# Reshaping a minibinder against a bacterial surface antigen

The target is a bacterial surface antigen, possibly a single domain of it: MNDHQNEHPIHHDWRTDYSNRPYYGDLQREVPDIDYDRDLRSAYELGERERNLYGENARFEDSEPDLQTKWEEFKADSRLKWEHAKHAIKDAWDKI

The starting design is an 83-residue minibinder: SEEGLSPEERRVRRLIERIYELAKELDLSEEENELVIKTVRKAVDKFPEFRKVMREALIPFWNYYMEKRREREEREREEEEEQ

The site combines a helical stretch of the target, from Glu45 to Tyr54, with loops at Glu7 to His11 and Gly55 to Asn57. It offers many charged side chains, with nonpolar surface at Ile10 and Leu53, and the binder meets it with helices 2 and 3. Nothing here is measured in a lab: every structure and outcome is a computed prediction. Each step modifies the current lead, initially the starting design, and is compared with it.

## Step 1: Trp62→Gln

Trp62→Gln ranks far lower. The tryptophan, on binder helix 3, lies against target Glu48, Arg49 and Asn52. With glutamine the complex cannot be modelled reliably, suggesting that this patch needs the broad face of a ring.

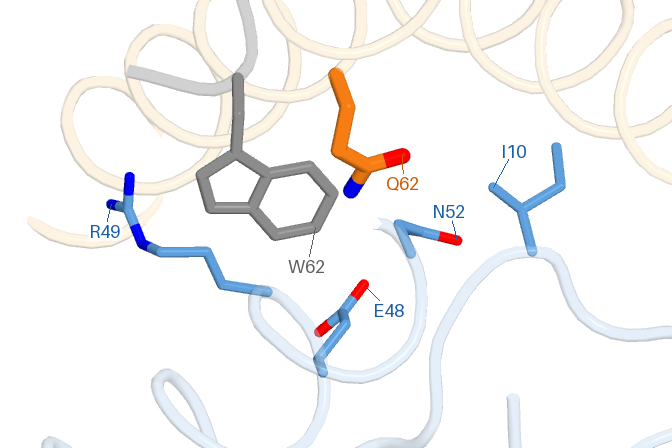
Trp62→Gln beside target Ile10, Glu48, Arg49 and Asn52, with the old side chain gray, the new one orange and target residues blue. Dashes in these pictures mark polar contacts in a single prediction; the text goes by what most predictions agree on, which may be fewer bonds.

## Step 2: Asp45→Leu

The design ranks lower with Asp45→Leu. The aspartate, on binder helix 2, hydrogen-bonds to the backbone of target Glu56 and Asn57. Leucine cannot do so and touches only Gly55. Losing those bonds probably outweighs removing a negative charge near Glu56.

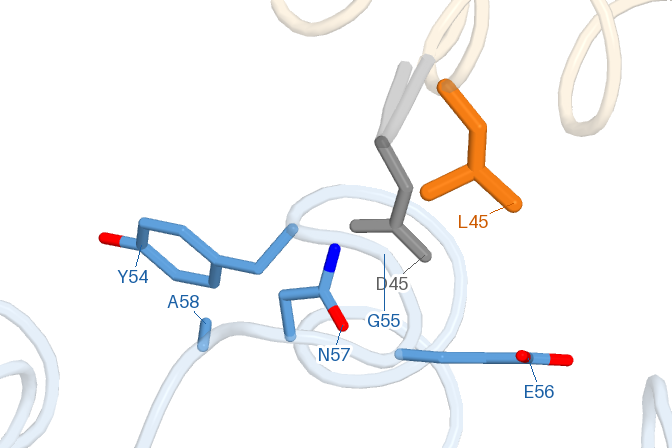
Asp45→Leu at the target loop of Gly55, Glu56 and Asn57.

## Step 3: Leu35→Glu/Tyr65→Leu

Together, Leu35→Glu/Tyr65→Leu rank far lower, and no dependable binding arrangement emerges. Binder Leu35, on helix 2, has no consistent target contact, whereas Tyr65, on helix 3, rests on target Ile10. The tyrosine is the likelier loss, but this pair cannot separate them.

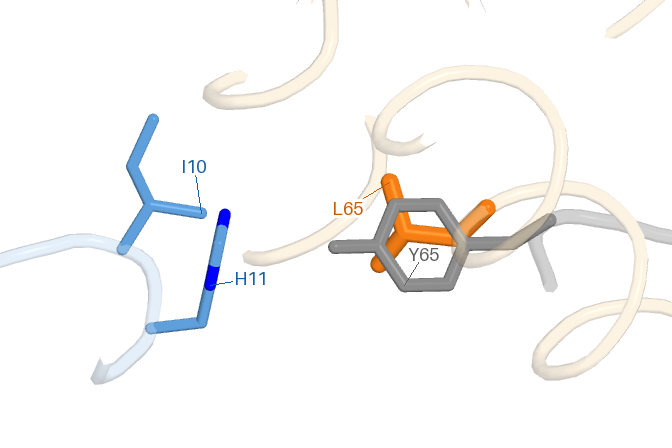
Tyr65→Leu near target Ile10 and His11.

## Step 4: Trp62→Tyr

Trp62→Tyr ranks higher and becomes the current lead. Tyrosine keeps the packing against target Glu48, Arg49 and Asn52, reaches Ile10, and hydrogen-bonds to Glu48 and Asn52. Binder Asn63 also gains a hydrogen bond to target Arg49, though binder Arg41 loses its salt bridge to target Glu56. A ring with a polar tip seems to suit this polar surface.

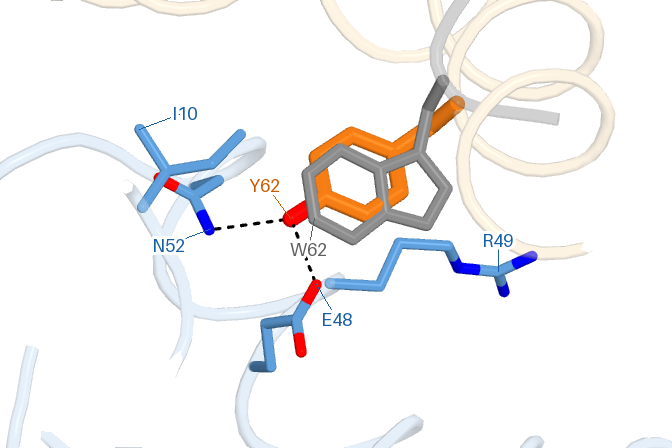
Trp62→Tyr among target Ile10, Glu48, Arg49 and Asn52.

## Step 5: Ile59→Glu

With Ile59→Glu the design ranks higher again, and the replacement is carried forward. Isoleucine, on binder helix 3, touches only target Leu53. Glutamate keeps that contact and adds a salt bridge to target Arg49, a plausible source of the gain. Binder Arg55 now pairs with target Glu50 and binder Arg41 regains target Glu56, while binder Tyr62 gives up its packing on Glu48 and hydrogen bond to Asn52.

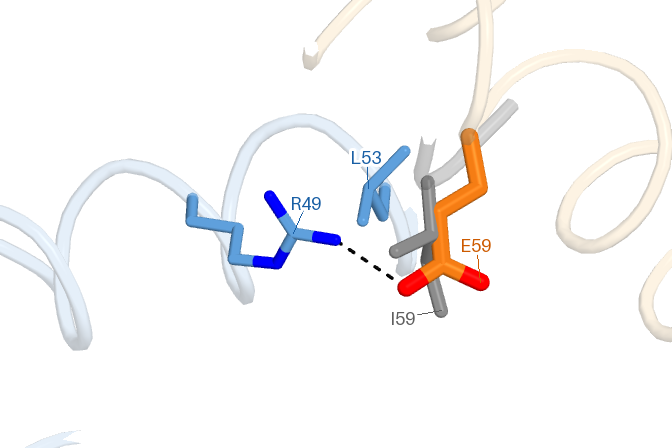
Ile59→Glu next to target Arg49 and Leu53.

## Step 6: Tyr65→Leu

On its own, Tyr65→Leu ranks far lower, and the binder's placement becomes uncertain. This replacement could therefore account for step 3. Leucine is hydrophobic too, so covering target Ile10 apparently takes the reach or flat shape of the ring.

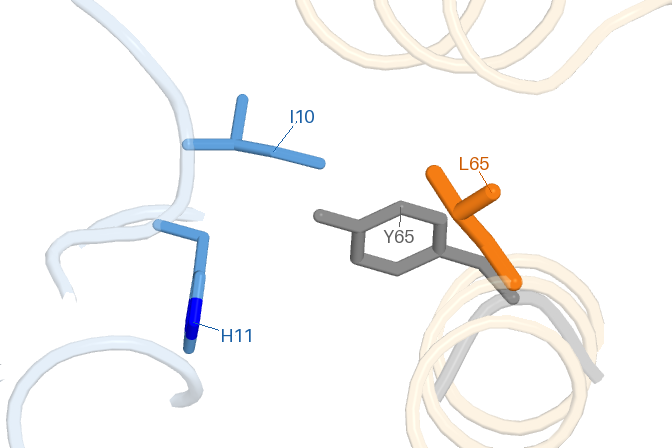
Tyr65→Leu with target Ile10 and His11.

## Step 7: Asp45→Leu/Arg51→Trp

The pair Asp45→Leu/Arg51→Trp ranks lower. Leucine sits against target Gly55 and Glu56 but again forfeits the backbone hydrogen bonds. Binder Arg51, on helix 3, only grazes target Tyr54, and tryptophan finds no lasting partner. The result echoes step 2, leaving the tryptophan's own effect unknown.

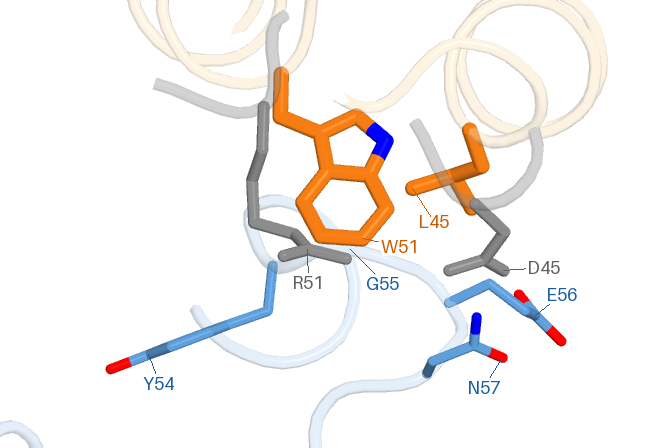
Asp45→Leu/Arg51→Trp with target Tyr54, Gly55, Glu56 and Asn57.

## Step 8: Arg41→Leu

Arg41→Leu gives a lower-ranking design. From binder helix 2, the arginine hydrogen-bonds to target Asn52, lies along Gly55 and forms a salt bridge with Glu56. Leucine offers only packing against Asn52 and Leu53. Binder Glu34 and Ile37 lose contacts too, so the arginine may help seat the whole helix.

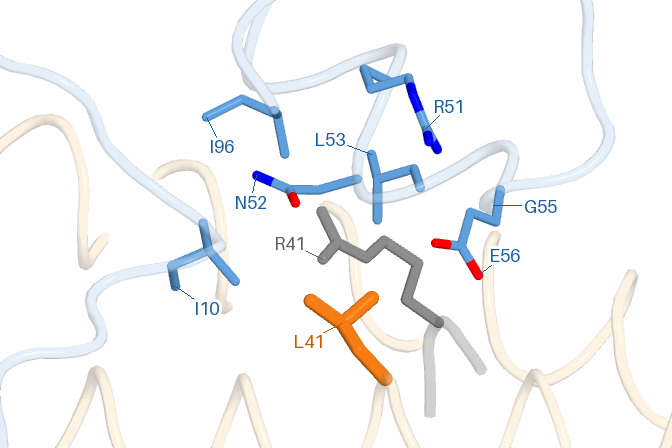
Arg41→Leu amid target Asn52, Leu53, Gly55 and Glu56.

## Step 9: Arg55→Glu

The charge reversal Arg55→Glu ranks far lower. The arginine, on binder helix 3, pairs with target Glu50, despite the nearby positive charges of target Arg49 and Lys70. Glutamate lies against Leu53 and Tyr54 but loses that salt bridge, and helix 2 sheds contacts. Glu50 seems to set the charge preference here.

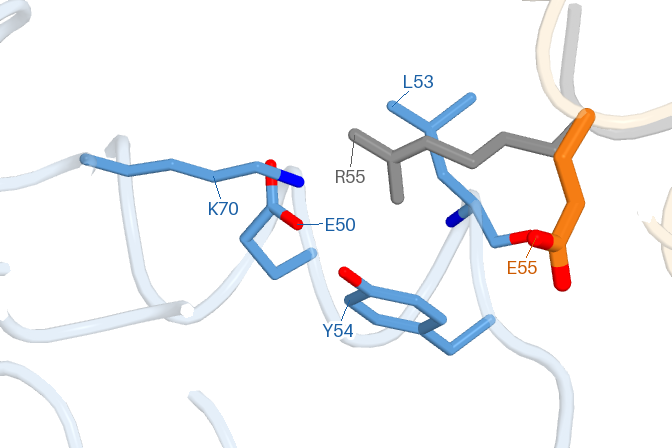
Arg55→Glu near target Glu50, Leu53, Tyr54 and Lys70.

## Step 10: Glu34→Gln/Asn63→Val

Glu34→Gln/Asn63→Val ranks far lower, with no trustworthy model of the complex. Binder Glu34, on helix 2, touches target Ile10 and hydrogen-bonds to His11, while binder Asn63, on helix 3, bonds to target Arg49. Glutamine removes a charge and valine a hydrogen-bonding group, and either could be responsible.

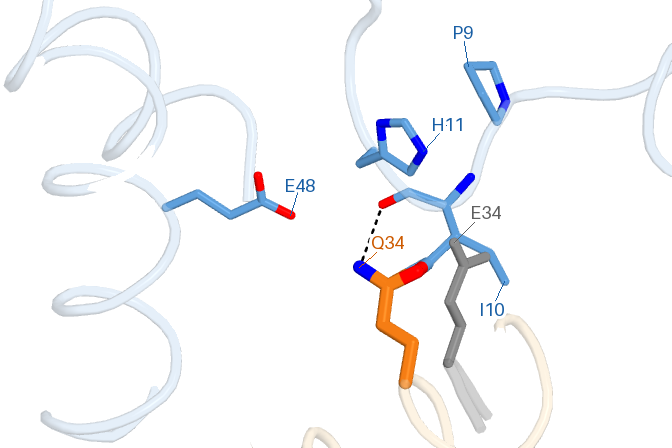
Glu34→Gln beside target Pro9, Ile10, His11 and Glu48.

## Step 11: Arg77→Tyr

Arg77→Tyr leaves the ranking essentially unchanged and is not kept. Far along binder helix 3, tyrosine leans on target Arg15 as arginine does, without the like-charge repulsion. That relief brings no clear benefit, suggesting a peripheral contact.

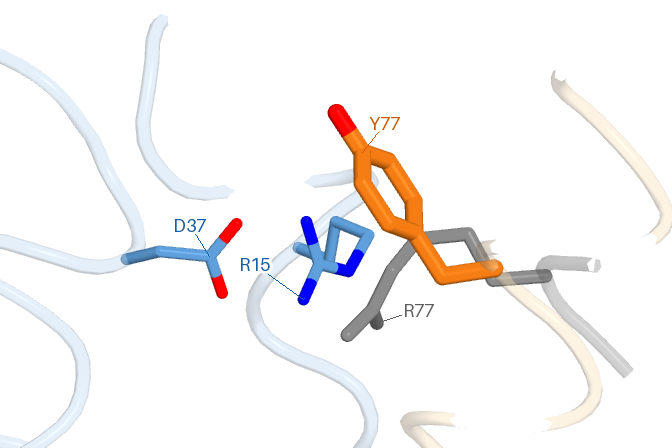
Arg77→Tyr near target Arg15 and Asp37.

## Step 12: Glu59→Gln/Arg77→Ile

The design falls far lower with Glu59→Gln/Arg77→Ile. Glutamine keeps target Leu53 but loses the salt bridge to Arg49, and binder Arg55 parts from target Glu50. Isoleucine scarcely reaches target Arg15. Steps 5 and 11 point toward the lost charge at position 59, though neither replacement is tested alone.

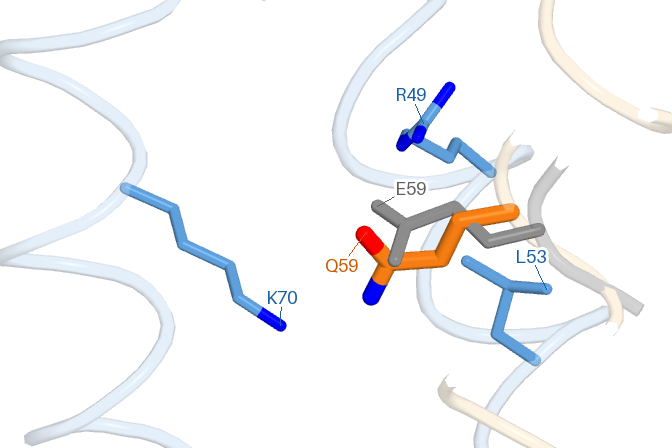
Glu59→Gln with target Arg49, Leu53 and Lys70.

## Step 13: Glu30→Asp

Glu30→Asp ranks far lower. The glutamate, on binder helix 2, only brushes target His11, and the shorter aspartate has no stable contact. The salt bridge from binder Arg55 to target Glu50 also disappears. The local contacts do not explain so large a drop.

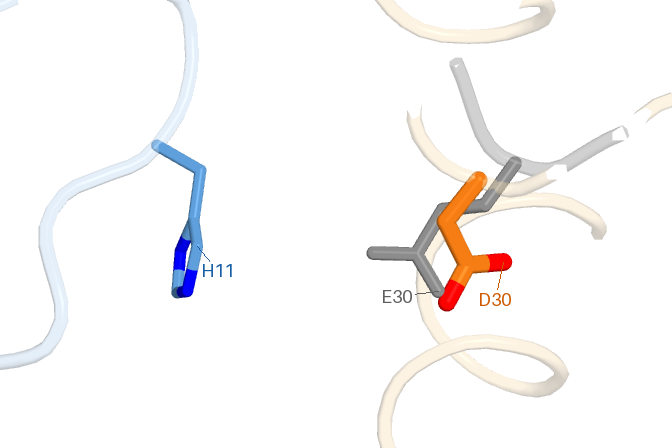
Glu30→Asp near target His11.

## Step 14: Glu34→Ile/Arg55→Glu

Combining Glu34→Ile/Arg55→Glu yields a design that ranks far lower. Isoleucine still meets target Ile10 but cannot hydrogen-bond to His11, and binder Ile37 and Lys38 slip off Ile10. The new glutamate loses target Glu50 and Leu53, touching only Tyr54. Since Arg55→Glu alone causes a large fall, the isoleucine's share is unclear.

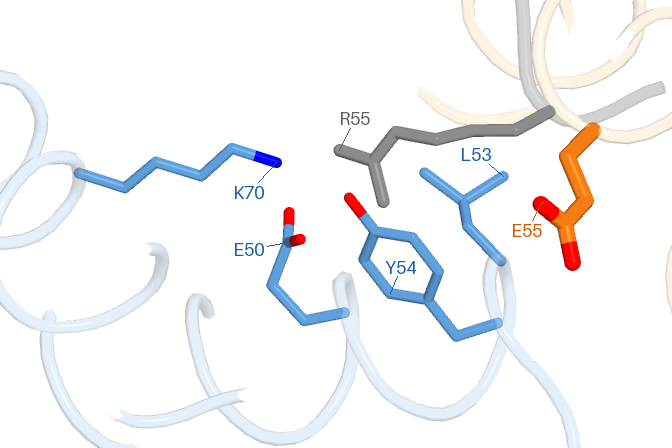
Arg55→Glu among target Glu50, Leu53, Tyr54 and Lys70.

## Step 15: Ile37→Lys

Ile37→Lys ranks far lower. The isoleucine, on binder helix 2, nestles against target Ile10 and Asn52, while lysine hardly touches Asn52 and leaves Ile10. Binder Lys38 loses Ile10 too, and binder Arg41 its bridge to target Glu56. A flexible, charged side chain probably fits this nonpolar contact poorly.

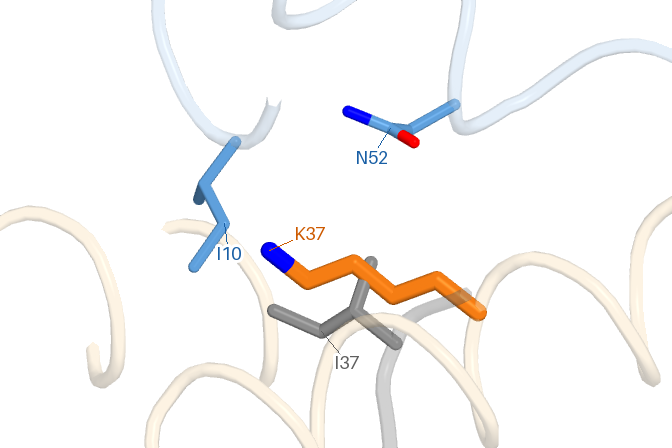
Ile37→Lys beside target Ile10 and Asn52.

## Step 16: Arg55→Lys

The conservative replacement Arg55→Lys ranks lower. Lysine retains the salt bridge to target Glu50 and the contact with Leu53, though binder Glu59 no longer packs against target Arg49. The drop is smaller than with glutamate, so charge seems to matter, with arginine's longer, flatter side chain perhaps adding something.

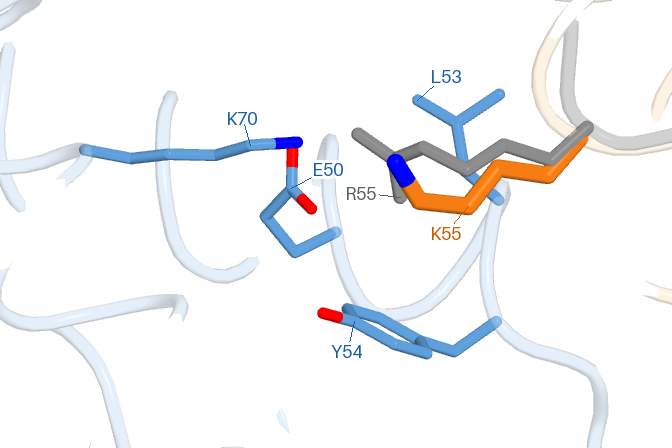
Arg55→Lys with target Glu50, Leu53, Tyr54 and Lys70.

## Step 17: Asp45→Asn/Leu58→Asn

With Asp45→Asn/Leu58→Asn, the design ranks lower. Binder Asn45 preserves the backbone hydrogen bonds to target Glu56 and Asn57 and adds a bond to the Glu56 side chain. On binder helix 3, Asn58 largely loses leucine's contact with target Leu53. Uncovering that leucine is a plausible cost, but the two effects are not separated.

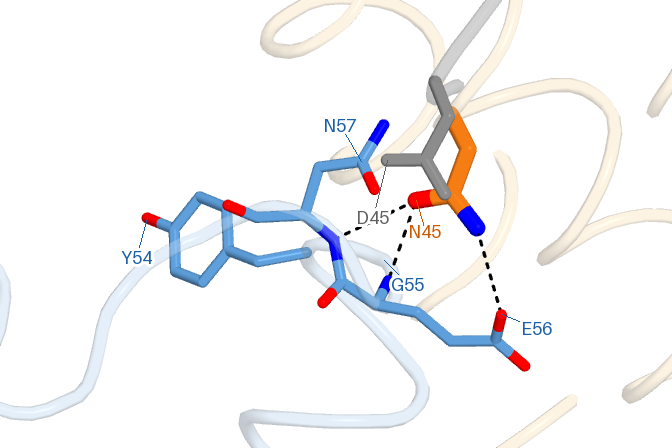
Asp45→Asn at target Tyr54, Gly55, Glu56 and Asn57.

## Step 18: Val40→Tyr/Leu58→Ala

Val40→Tyr/Leu58→Ala ranks higher and becomes the current lead. Valine, on binder helix 2, makes no regular target contact, but tyrosine reaches target Leu53 as the small alanine mostly withdraws from it. Binder Arg41 gains hydrogen bonds to the backbone of target Glu56 and Ile96, and binder Asp45 gains one to the side chain of target Asn57. Alanine may make room for the ring, so the credit belongs to the pair.

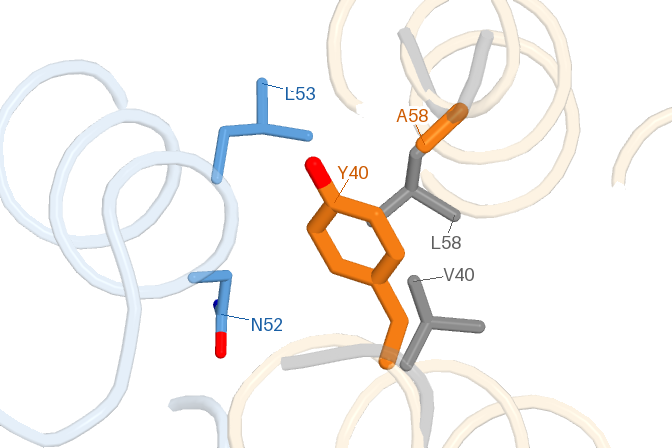
Val40→Tyr/Leu58→Ala beside target Asn52 and Leu53.

## The best design

The best design carries Val40→Tyr/Leu58→Ala/Ile59→Glu/Trp62→Tyr. It ranks far higher than the start, and its interface is predicted with confidence.

Its sequence is: SEEGLSPEERRVRRLIERIYELAKELDLSEEENELVIKTYRKAVDKFPEFRKVMREAAEPFYNYYMEKRREREEREREEEEEQ

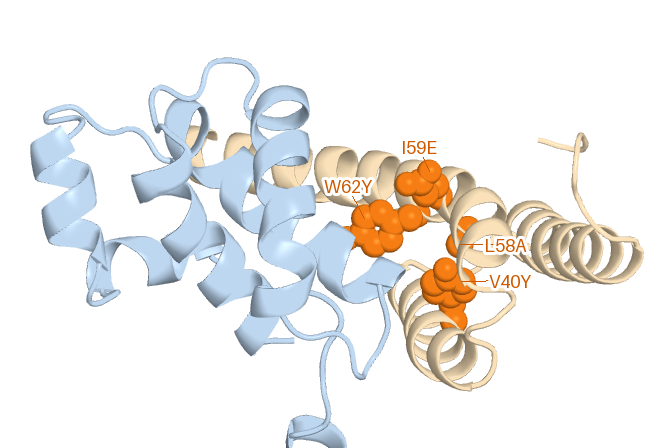
The whole final complex, target pale blue and binder pale orange, with side chains that differ from the start as orange spheres.

## What this target wants from a binder

The predictions favor nonpolar cover on target Ile10 and Leu53. Ile10 is served by binder Ile37 and the ring of Tyr65, and Leu53 by binder Tyr40 paired with a small residue at 58. Binder position 62 favors an aromatic ring against target Arg49 and Asn52, tyrosine more than tryptophan.

Around that packing, they favor matched polar groups: binder Glu59 for target Arg49, binder Arg55 for target Glu50, binder Arg41 for target Asn52 and Glu56, and binder Asp45 for the backbone of target Glu56 and Asn57. Binder Glu34 and Asn63 look worth keeping, though they are only changed alongside other residues.

The predictions disfavor leucine at binder positions 41, 45 and 65, glutamine at 62, lysine at 37, and glutamate or, less severely, lysine at 55. Shortening binder Glu30 is also costly, for unclear reasons, while swapping binder Arg77 for tyrosine makes little difference.